# Fitting a minibinder to a Mucilaginibacter lysozyme

A phenylalanine sits on a helix of Mucilaginibacter lysozyme, an aromatic ring with acidic and basic neighbours. What should a 72-residue minibinder offer such a surface?

Target sequence: MVKRQRRDAGVWTIGYGSIRYHDGKQVKPGDQLASEVQADALFRNTMGQYEDAVNQAVKVPLTQNQFDALVSFTYNEGTGALQGSTLLVKLNEKNYTEAAAHFLAWDKITDPKTGNKIICDTLVQRRREESQLFLAA

Starting binder: MDKEELRRKLFRQARLYLLLKVLQYRESGKEITEEEFEDYVKIVMRPVREKAGATDEDYEEFLKEMKKLKGV

Here is the predicted structure of the unmutated complex.
């Protein structure tokens, strides 16, 4: 899925969900697996651009965990968010501890009614998990 | 890309996909079951088996490693 998945939440779920026939008569194990295989292939094709963005933006060594955390962040928030982030600035200064802390700054969505930034609890939890992965060596 | 680089890339992508799946479940407030997780492992290992020749032993080792990731 591209971007933050807010707009595409239903599409994201359909892309990874089970195949269910509307008529209800037949749910074959092979049908569910085929749908998930297709979703995995689309994911792998899509993830290349986010992996490339991380490799191009980061100028310092990364562990596999650090790379995975950054790709997860960039996939969720977008390449523009990575490029404009204090996270990236601190990381390229080799300040890995500060970079990890700056994942936590990305915990808000725009309220469509008011236009104001509001804290999104699911983003808070996701950023914490990404920061923990980044620190886990 | 030589065969070892392709193998490493495919294993890395499989690991990343599973990480994002676990995070997706947690964001929805759901716990992924052991059965669901093992089904996803099967899915992500398919190209590693088909394109990089991953063995049953590679699969079992990957599954063990990914169960630790599920606990994150």
């Amino acid at each position: 899925m591209v971007k933050r998945q807010r707009r595409d939440a239903g599409v994201w779920t359909i892309g990874y969900g089970s195949i269910r026939y509307h008529d209800g008569k037949q749910v074959k194990p092979g049908d569910q697996l085929a749908s998930e295989v297709q979703a995995d292939a689309l994911f792998r094709n899509t993830m290349g651009q986010y992996e490339d963005a991380v490799n191009q933006a980061v100028k310092v060594p990364l562990t596999q965990n650090q790379f995975d955390a950054l790709v997860s962040f960039t996939y969720n928030e977008g390449t523009g968010a990575l490029q404009g982030s204090t996270l990236l600035v601190k990381l390229n200064e080799k300040n890995y501890t500060e970079a990890a802390a700056h994942f936590l700054a990305w915990d808000k969505i725009t309220d469509p009614k008011t236009g104001n930034k509001i804290i999104c609890d699911t983003l808070v939890q996701r950023r914490r998990e990404e920061s923990q992965l980044f620190l886990a060596a | 890309m030589d065969k070892e680089e392709l193998r490493r890339k495919l294993f890395r992508q499989a690991r990343l996909y599973l990480l994002l799946k676990v995070l997706q479940y947690r964001e929805s407030g759901k716990e992924i079951t052991e059965e669901e997780f093992e089904d996803y492992v099967k899915i992500v290992m398919r190209p590693v088996r088909e394109k990089a020749g991953a063995t049953d032993e590679d699969y079992e080792e990957f599954l063990k490693e990914m169960k630790k990731l599920k606990g994150v």

Every structure and outcome here is computed, and none comes from a binding experiment. Each mutant is compared with the parent sequence, the best design so far. Residues belong to the binder unless identified as the target's.

## 1. Q13D/I43Y

The starting binder has no reliable placement, so the contacts of Q13 (helix 1) and I43 (helix 2) are unknown. What does Q13D/I43Y do?

It ranks lower and is dropped. Its placement is also uncertain, leaving no contacts to explain why.

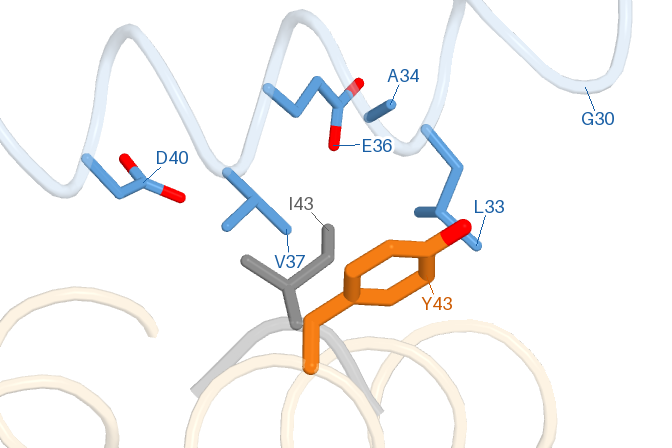
I43Y near target E36 and D40, with the old side chain gray, the new one orange and target residues blue. The close-ups each come from a single predicted structure, whose polar contacts are dashed; the description keeps to bonds found in a majority of the models.

## 2. Q24E/K70Y

Q24E/K70Y adds an acid to helix 1 and removes a base from helix 3, again at positions with unknown partners. How does it fare?

This mutant ranks higher and becomes the parent sequence. The binder now has a defined pose, though Y70 only grazes target L133 and E24 finds no lasting partner, so their contacts explain little.

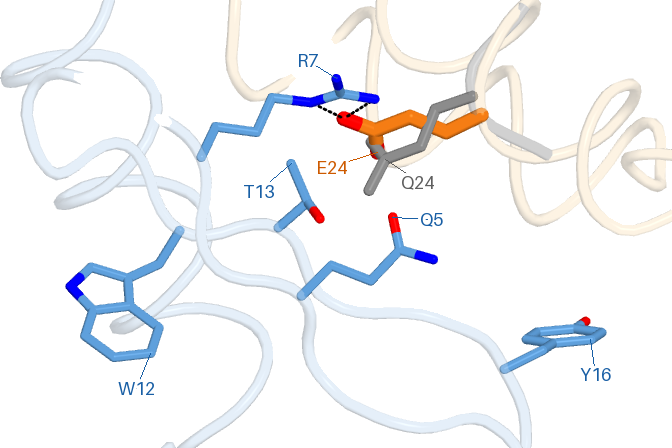
Q24E near target R7, W12 and Y16.

## 3. R15A/P47N

On helix 1, R15 lies against target Q64, hydrogen-bonds to target N65 and forms a salt bridge with target D68. On helix 2, P47 brushes target D40 and R44. What follows from R15A/P47N?

Predicted affinity is far lower, and the pose becomes uncertain. Losing arginine's polar network is a plausible cause, though P47N may contribute.

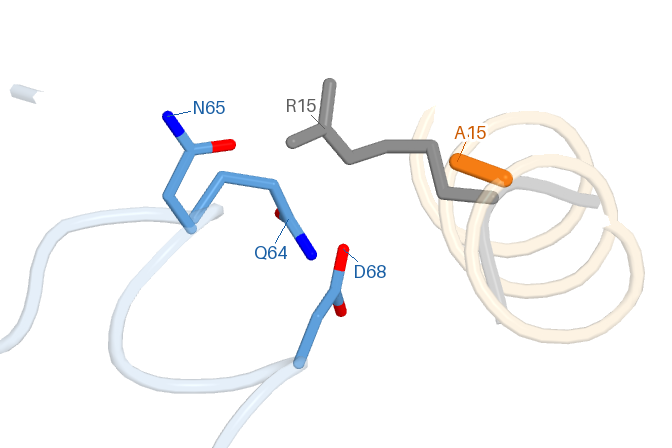
R15A beside target Q64, N65 and D68.

## 4. Q13L/Y17R

Q13 touches and hydrogen-bonds to target R44. One turn along, Y17 hydrogen-bonds to target E36 and rests on target A39, D40 and F43. How does Q13L/Y17R compare?

It is a better predicted binder, and both edits are kept. L13 meets target F43 and R44, while R17 touches target F43 and pairs with target D40. Target E36 swaps its salt bridge from K21 to R46. Leucine probably suits the ring and arginine the acid, but their shares cannot be separated.

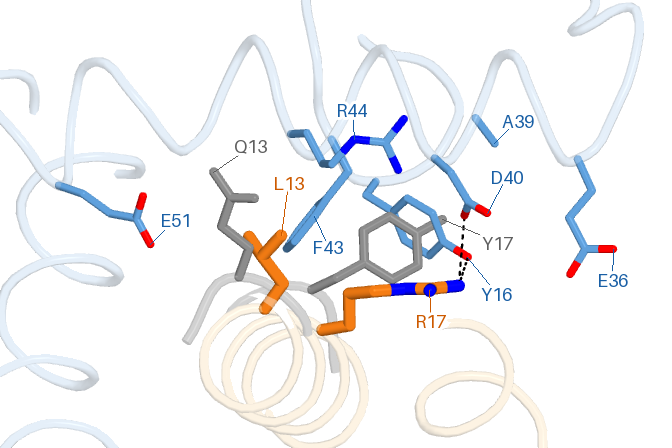
Q13L/Y17R around target D40, F43 and R44.

## 5. L19F/R26H

Further along helix 1, L19 contacts target D68 and L133, and R26 forms a salt bridge with target E129. Where does L19F/R26H rank?

Far lower. F19 reaches target S72, E129, E130 and L133, while H26 hydrogen-bonds to target E129 without the charge pairing. L20 loses target Y75 and E27 stops packing against target R126, suggesting that the helix shifts.

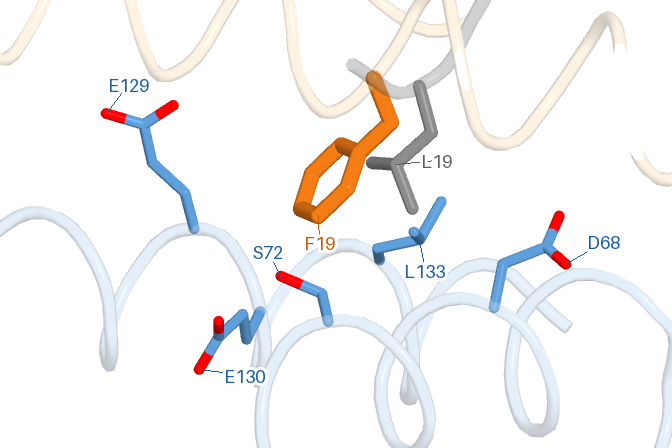
L19F among target S72, E129, E130 and L133.

## 6. R26K/Y70T

R26 pairs with target E129, and Y70 skims target L133. Does R26K/Y70T, which preserves the charge, make a difference?

The mutant is a much poorer predicted binder. K26 keeps the salt bridge and T70 has no steady partner. Elsewhere, L20 gains target S72, but L16 loses target D68 and L19 loses target L133, which may account for the decline.

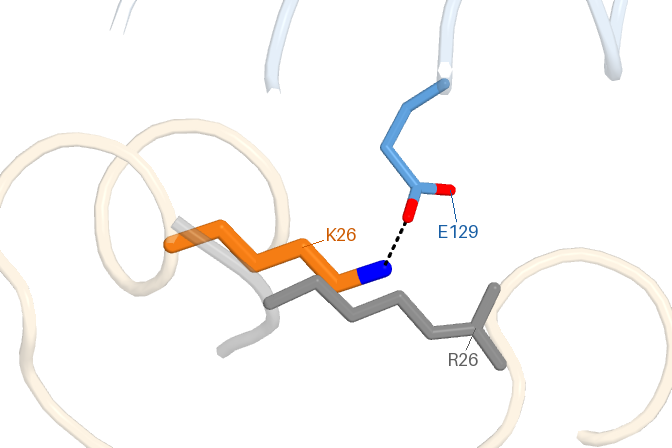
R26K beside target E129.

## 7. L16S/E24D

L16, on helix 1, nestles against target F43, D68 and V71, whereas E24 has no regular partner. What happens with L16S/E24D?

It ranks far lower and cannot be placed reliably. Small, polar serine probably leaves a hydrophobic patch uncovered, although E24D is not ruled out.

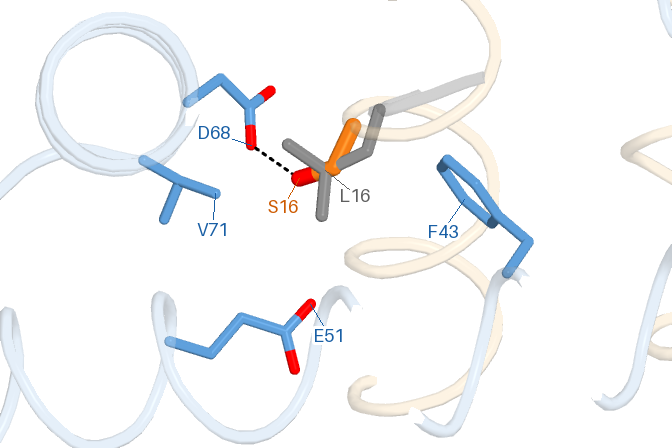
L16S facing target F43, D68 and V71.

## 8. R15A/R26E

R15 touches target Q64 and pairs with target D68, while R26 pairs with target E129. How does the interface respond to R15A/R26E?

Predicted affinity is much lower, with no dependable pose. Alanine cannot form a salt bridge and glutamate would be expected to repel target E129, so either edit could be responsible.

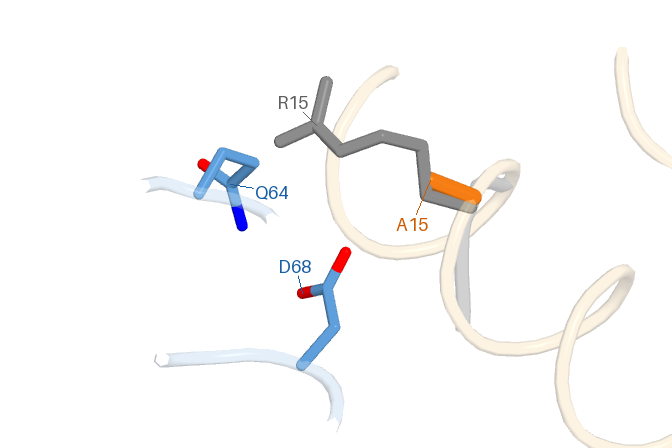
R15A, laid onto the earlier design's pose, near target Q64 and D68.

## 9. L16V/L20A

L16 covers target F43, D68 and V71, and L20, a turn away, contacts target F43 and Y75. What comes of the smaller nonpolar pair L16V/L20A?

A far poorer predicted binder results, with no settled position. Hydrophobic character alone seems insufficient: these side chains probably also need reach.

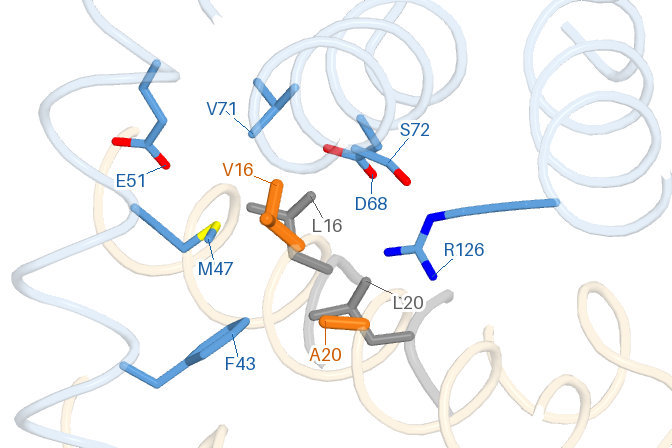
L16V/L20A opposite target F43, M47 and V71.

## 10. R15K/E24R

R15 engages target Q64 and D68, and E24 still has no consistent contact. What if R15K/E24R keeps one charge and reverses the other?

The mutant ranks much lower, and its placement is unclear. Lysine may fail to reproduce arginine's spread of hydrogen bonds, or the reversal at 24 may interfere.

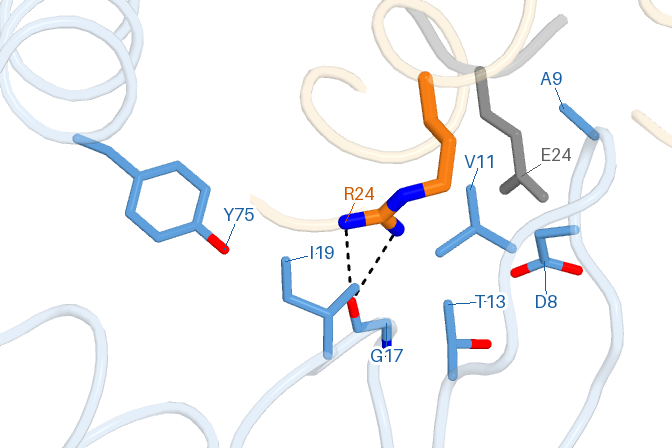
E24R near target D8, T13 and Y75.

## 11. Y40F/V44A

Neither Y40 nor V44, both on helix 2, steadily touches the target. Does trimming them with Y40F/V44A matter?

Predicted affinity is higher, and this becomes the parent sequence. The new residues also stay off the target, but L19 gains target S72 and L20 gains target M47. Altered packing within the binder may reseat helix 1.

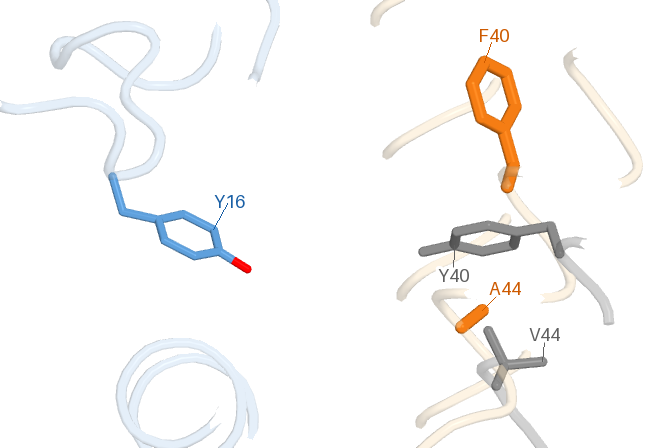
Y40F/V44A shown with target Y16.

## 12. R15W/E24N

In this parent sequence, R15 rests against target Q64 and E24 brushes target R4. What is the effect of R15W/E24N?

It ranks far lower, and no clear pose emerges. Bulky, uncharged tryptophan is probably a poor match for this polar patch, though E24N clouds the attribution.

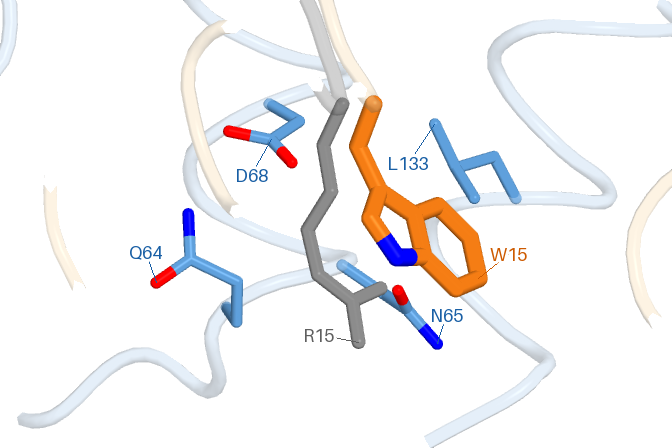
R15W beside target Q64, N65 and D68.

## 13. L20Y/P47S

L20 now sits among target F43, M47, S72 and Y75, and P47 leans on target D40. Which way does L20Y/P47S move the prediction?

Predicted affinity is far lower. Y20 retains only target Y75, S47 has no stable contact, and L16 and L19 shed contacts, although R17 gains target Y16. Tyrosine's hydroxyl may be hard to bury, or removing proline may reshape helix 2.

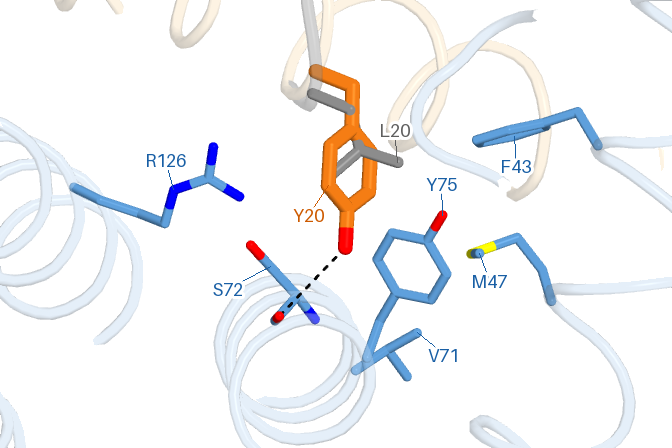
L20Y among target F43, M47, S72 and Y75.

## 14. L16Q/R26Y

L16 touches target F43, E51, D68 and V71, while R26 bridges to target E129. How does L16Q/R26Y perform?

It is a much poorer predicted binder, without a reliable pose. An amide against nonpolar surface and a lost charge pair are both likely costs.

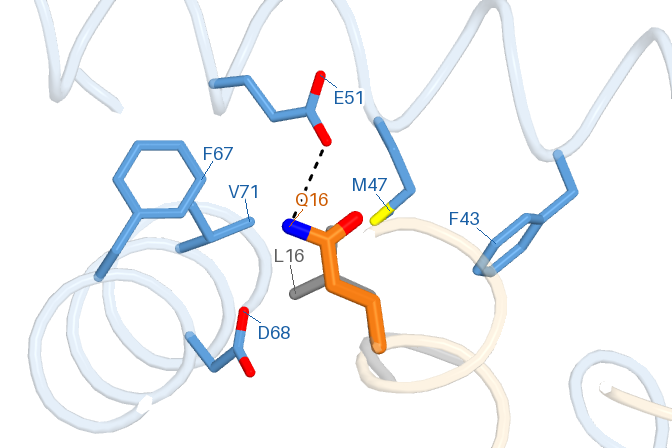
L16Q facing target F43, E51, D68 and V71.

## 15. L13V/K21Q

On helix 1, L13 lies against target F43 and R44, and K21 has no steady partner. Where does L13V/K21Q land?

The mutant ranks lower. V13 keeps the same neighbours and Q21 remains unengaged, so the contacts leave this unexplained.

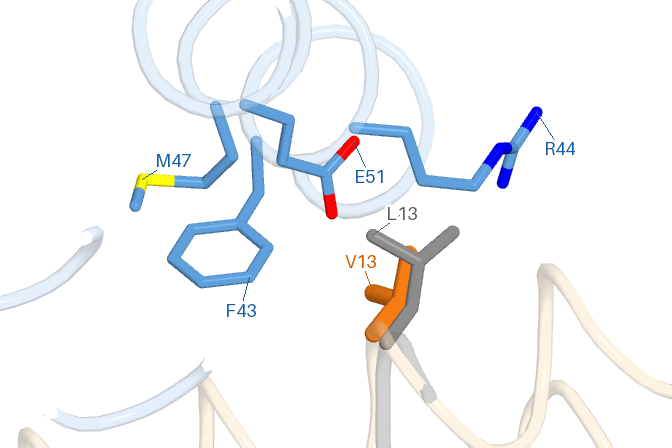
L13V beside target F43 and R44.

## 16. L20F/I43E

L20 contacts target F43, M47, S72 and Y75, while I43 makes no lasting contact. What does L20F/I43E bring?

It ranks higher and is carried forward. F20 keeps leucine's partners, L13 and L16 gain target M47, and R46 replaces K51 in pairing with target D40. Since E43 sits near the like-charged target E36, fuller packing by phenylalanine seems the likelier benefit, but neither edit is tested alone.

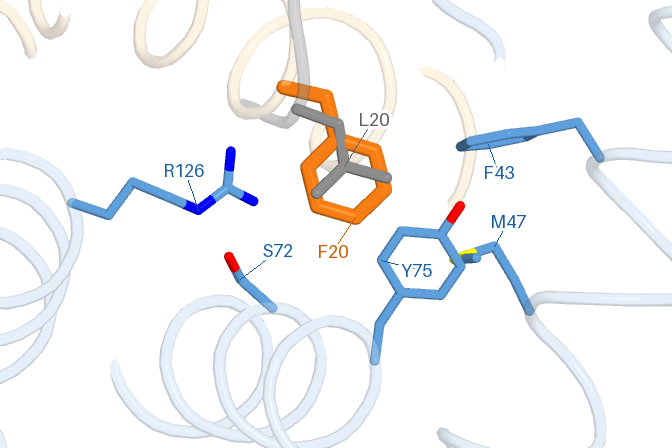
L20F among target F43, M47, S72 and Y75.

## 17. R46Y/L69M

R46, on helix 2, touches target E36 and pairs with target D40. L69, on helix 3, contacts target N65 and L133. What about R46Y/L69M?

Predicted affinity is much lower. Y46 keeps only target E36, M69 keeps only target L133, and L16 loses target M47. The missing salt bridge and reduced packing may both matter.

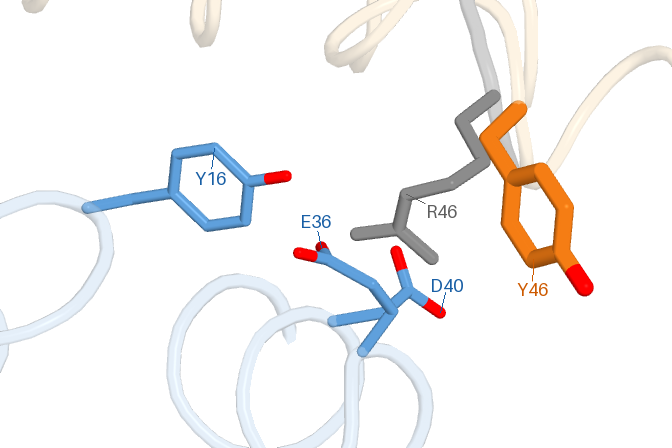
R46Y near target E36 and D40.

## 18. R17Q/K21H

R17 lies against target Y16 and F43 and pairs with target D40, while K21 has no regular partner. How does R17Q/K21H rank?

Lower, so the parent sequence stands. Q17 still meets both rings and hydrogen-bonds to target Y16, and H21 stays unengaged. That hydrogen bond apparently does not repay the lost salt bridge.

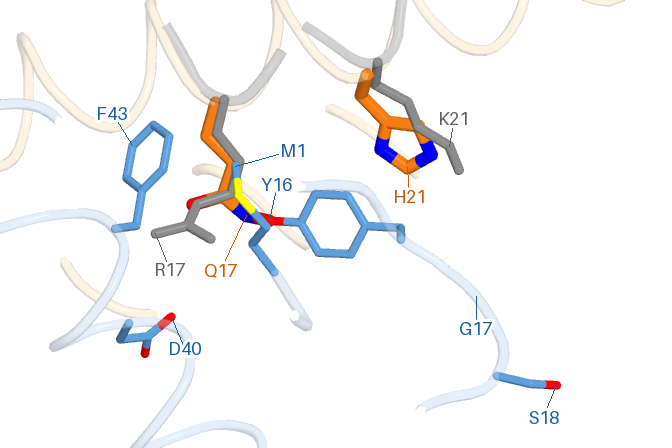
R17Q/K21H near target Y16, D40 and F43.

## What does this target want?

The best design is mutant 16, which carries Q13L/Y17R/L20F/Q24E/Y40F/I43E/V44A/K70Y. It ranks far higher than the start and has a confidently predicted interface.

Final binder: MDKEELRRKLFRLARLRLLFKVLEYRESGKEITEEEFEDFVKEAMRPVREKAGATDEDYEEFLKEMKKLYGV

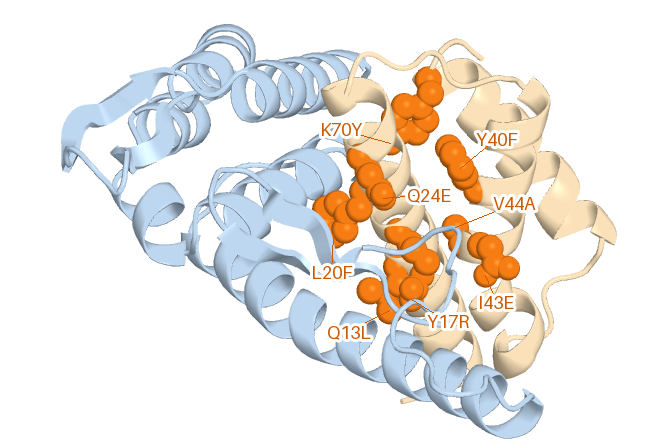
The final complex, with the target pale blue, the binder pale orange and side chains that differ from the start as orange spheres.

The predictions favor a helix that covers target F43 and M47 with sizeable nonpolar side chains: leucines at 13 and 16, and phenylalanine at 20. L19 and L69 extend the packing to target L133, and L23 to target R126 and E129.

Around that core, they favor complementary charges: R15 for target D68, R17 and R46 for target D40, R26 for target E129, and E27 for target R126.

They disfavor smaller or polar side chains in the core, tyrosine at 20, and replacement of those arginines, even by lysine at 15 or 26. Because the edits come in pairs, each single-position preference remains an inference.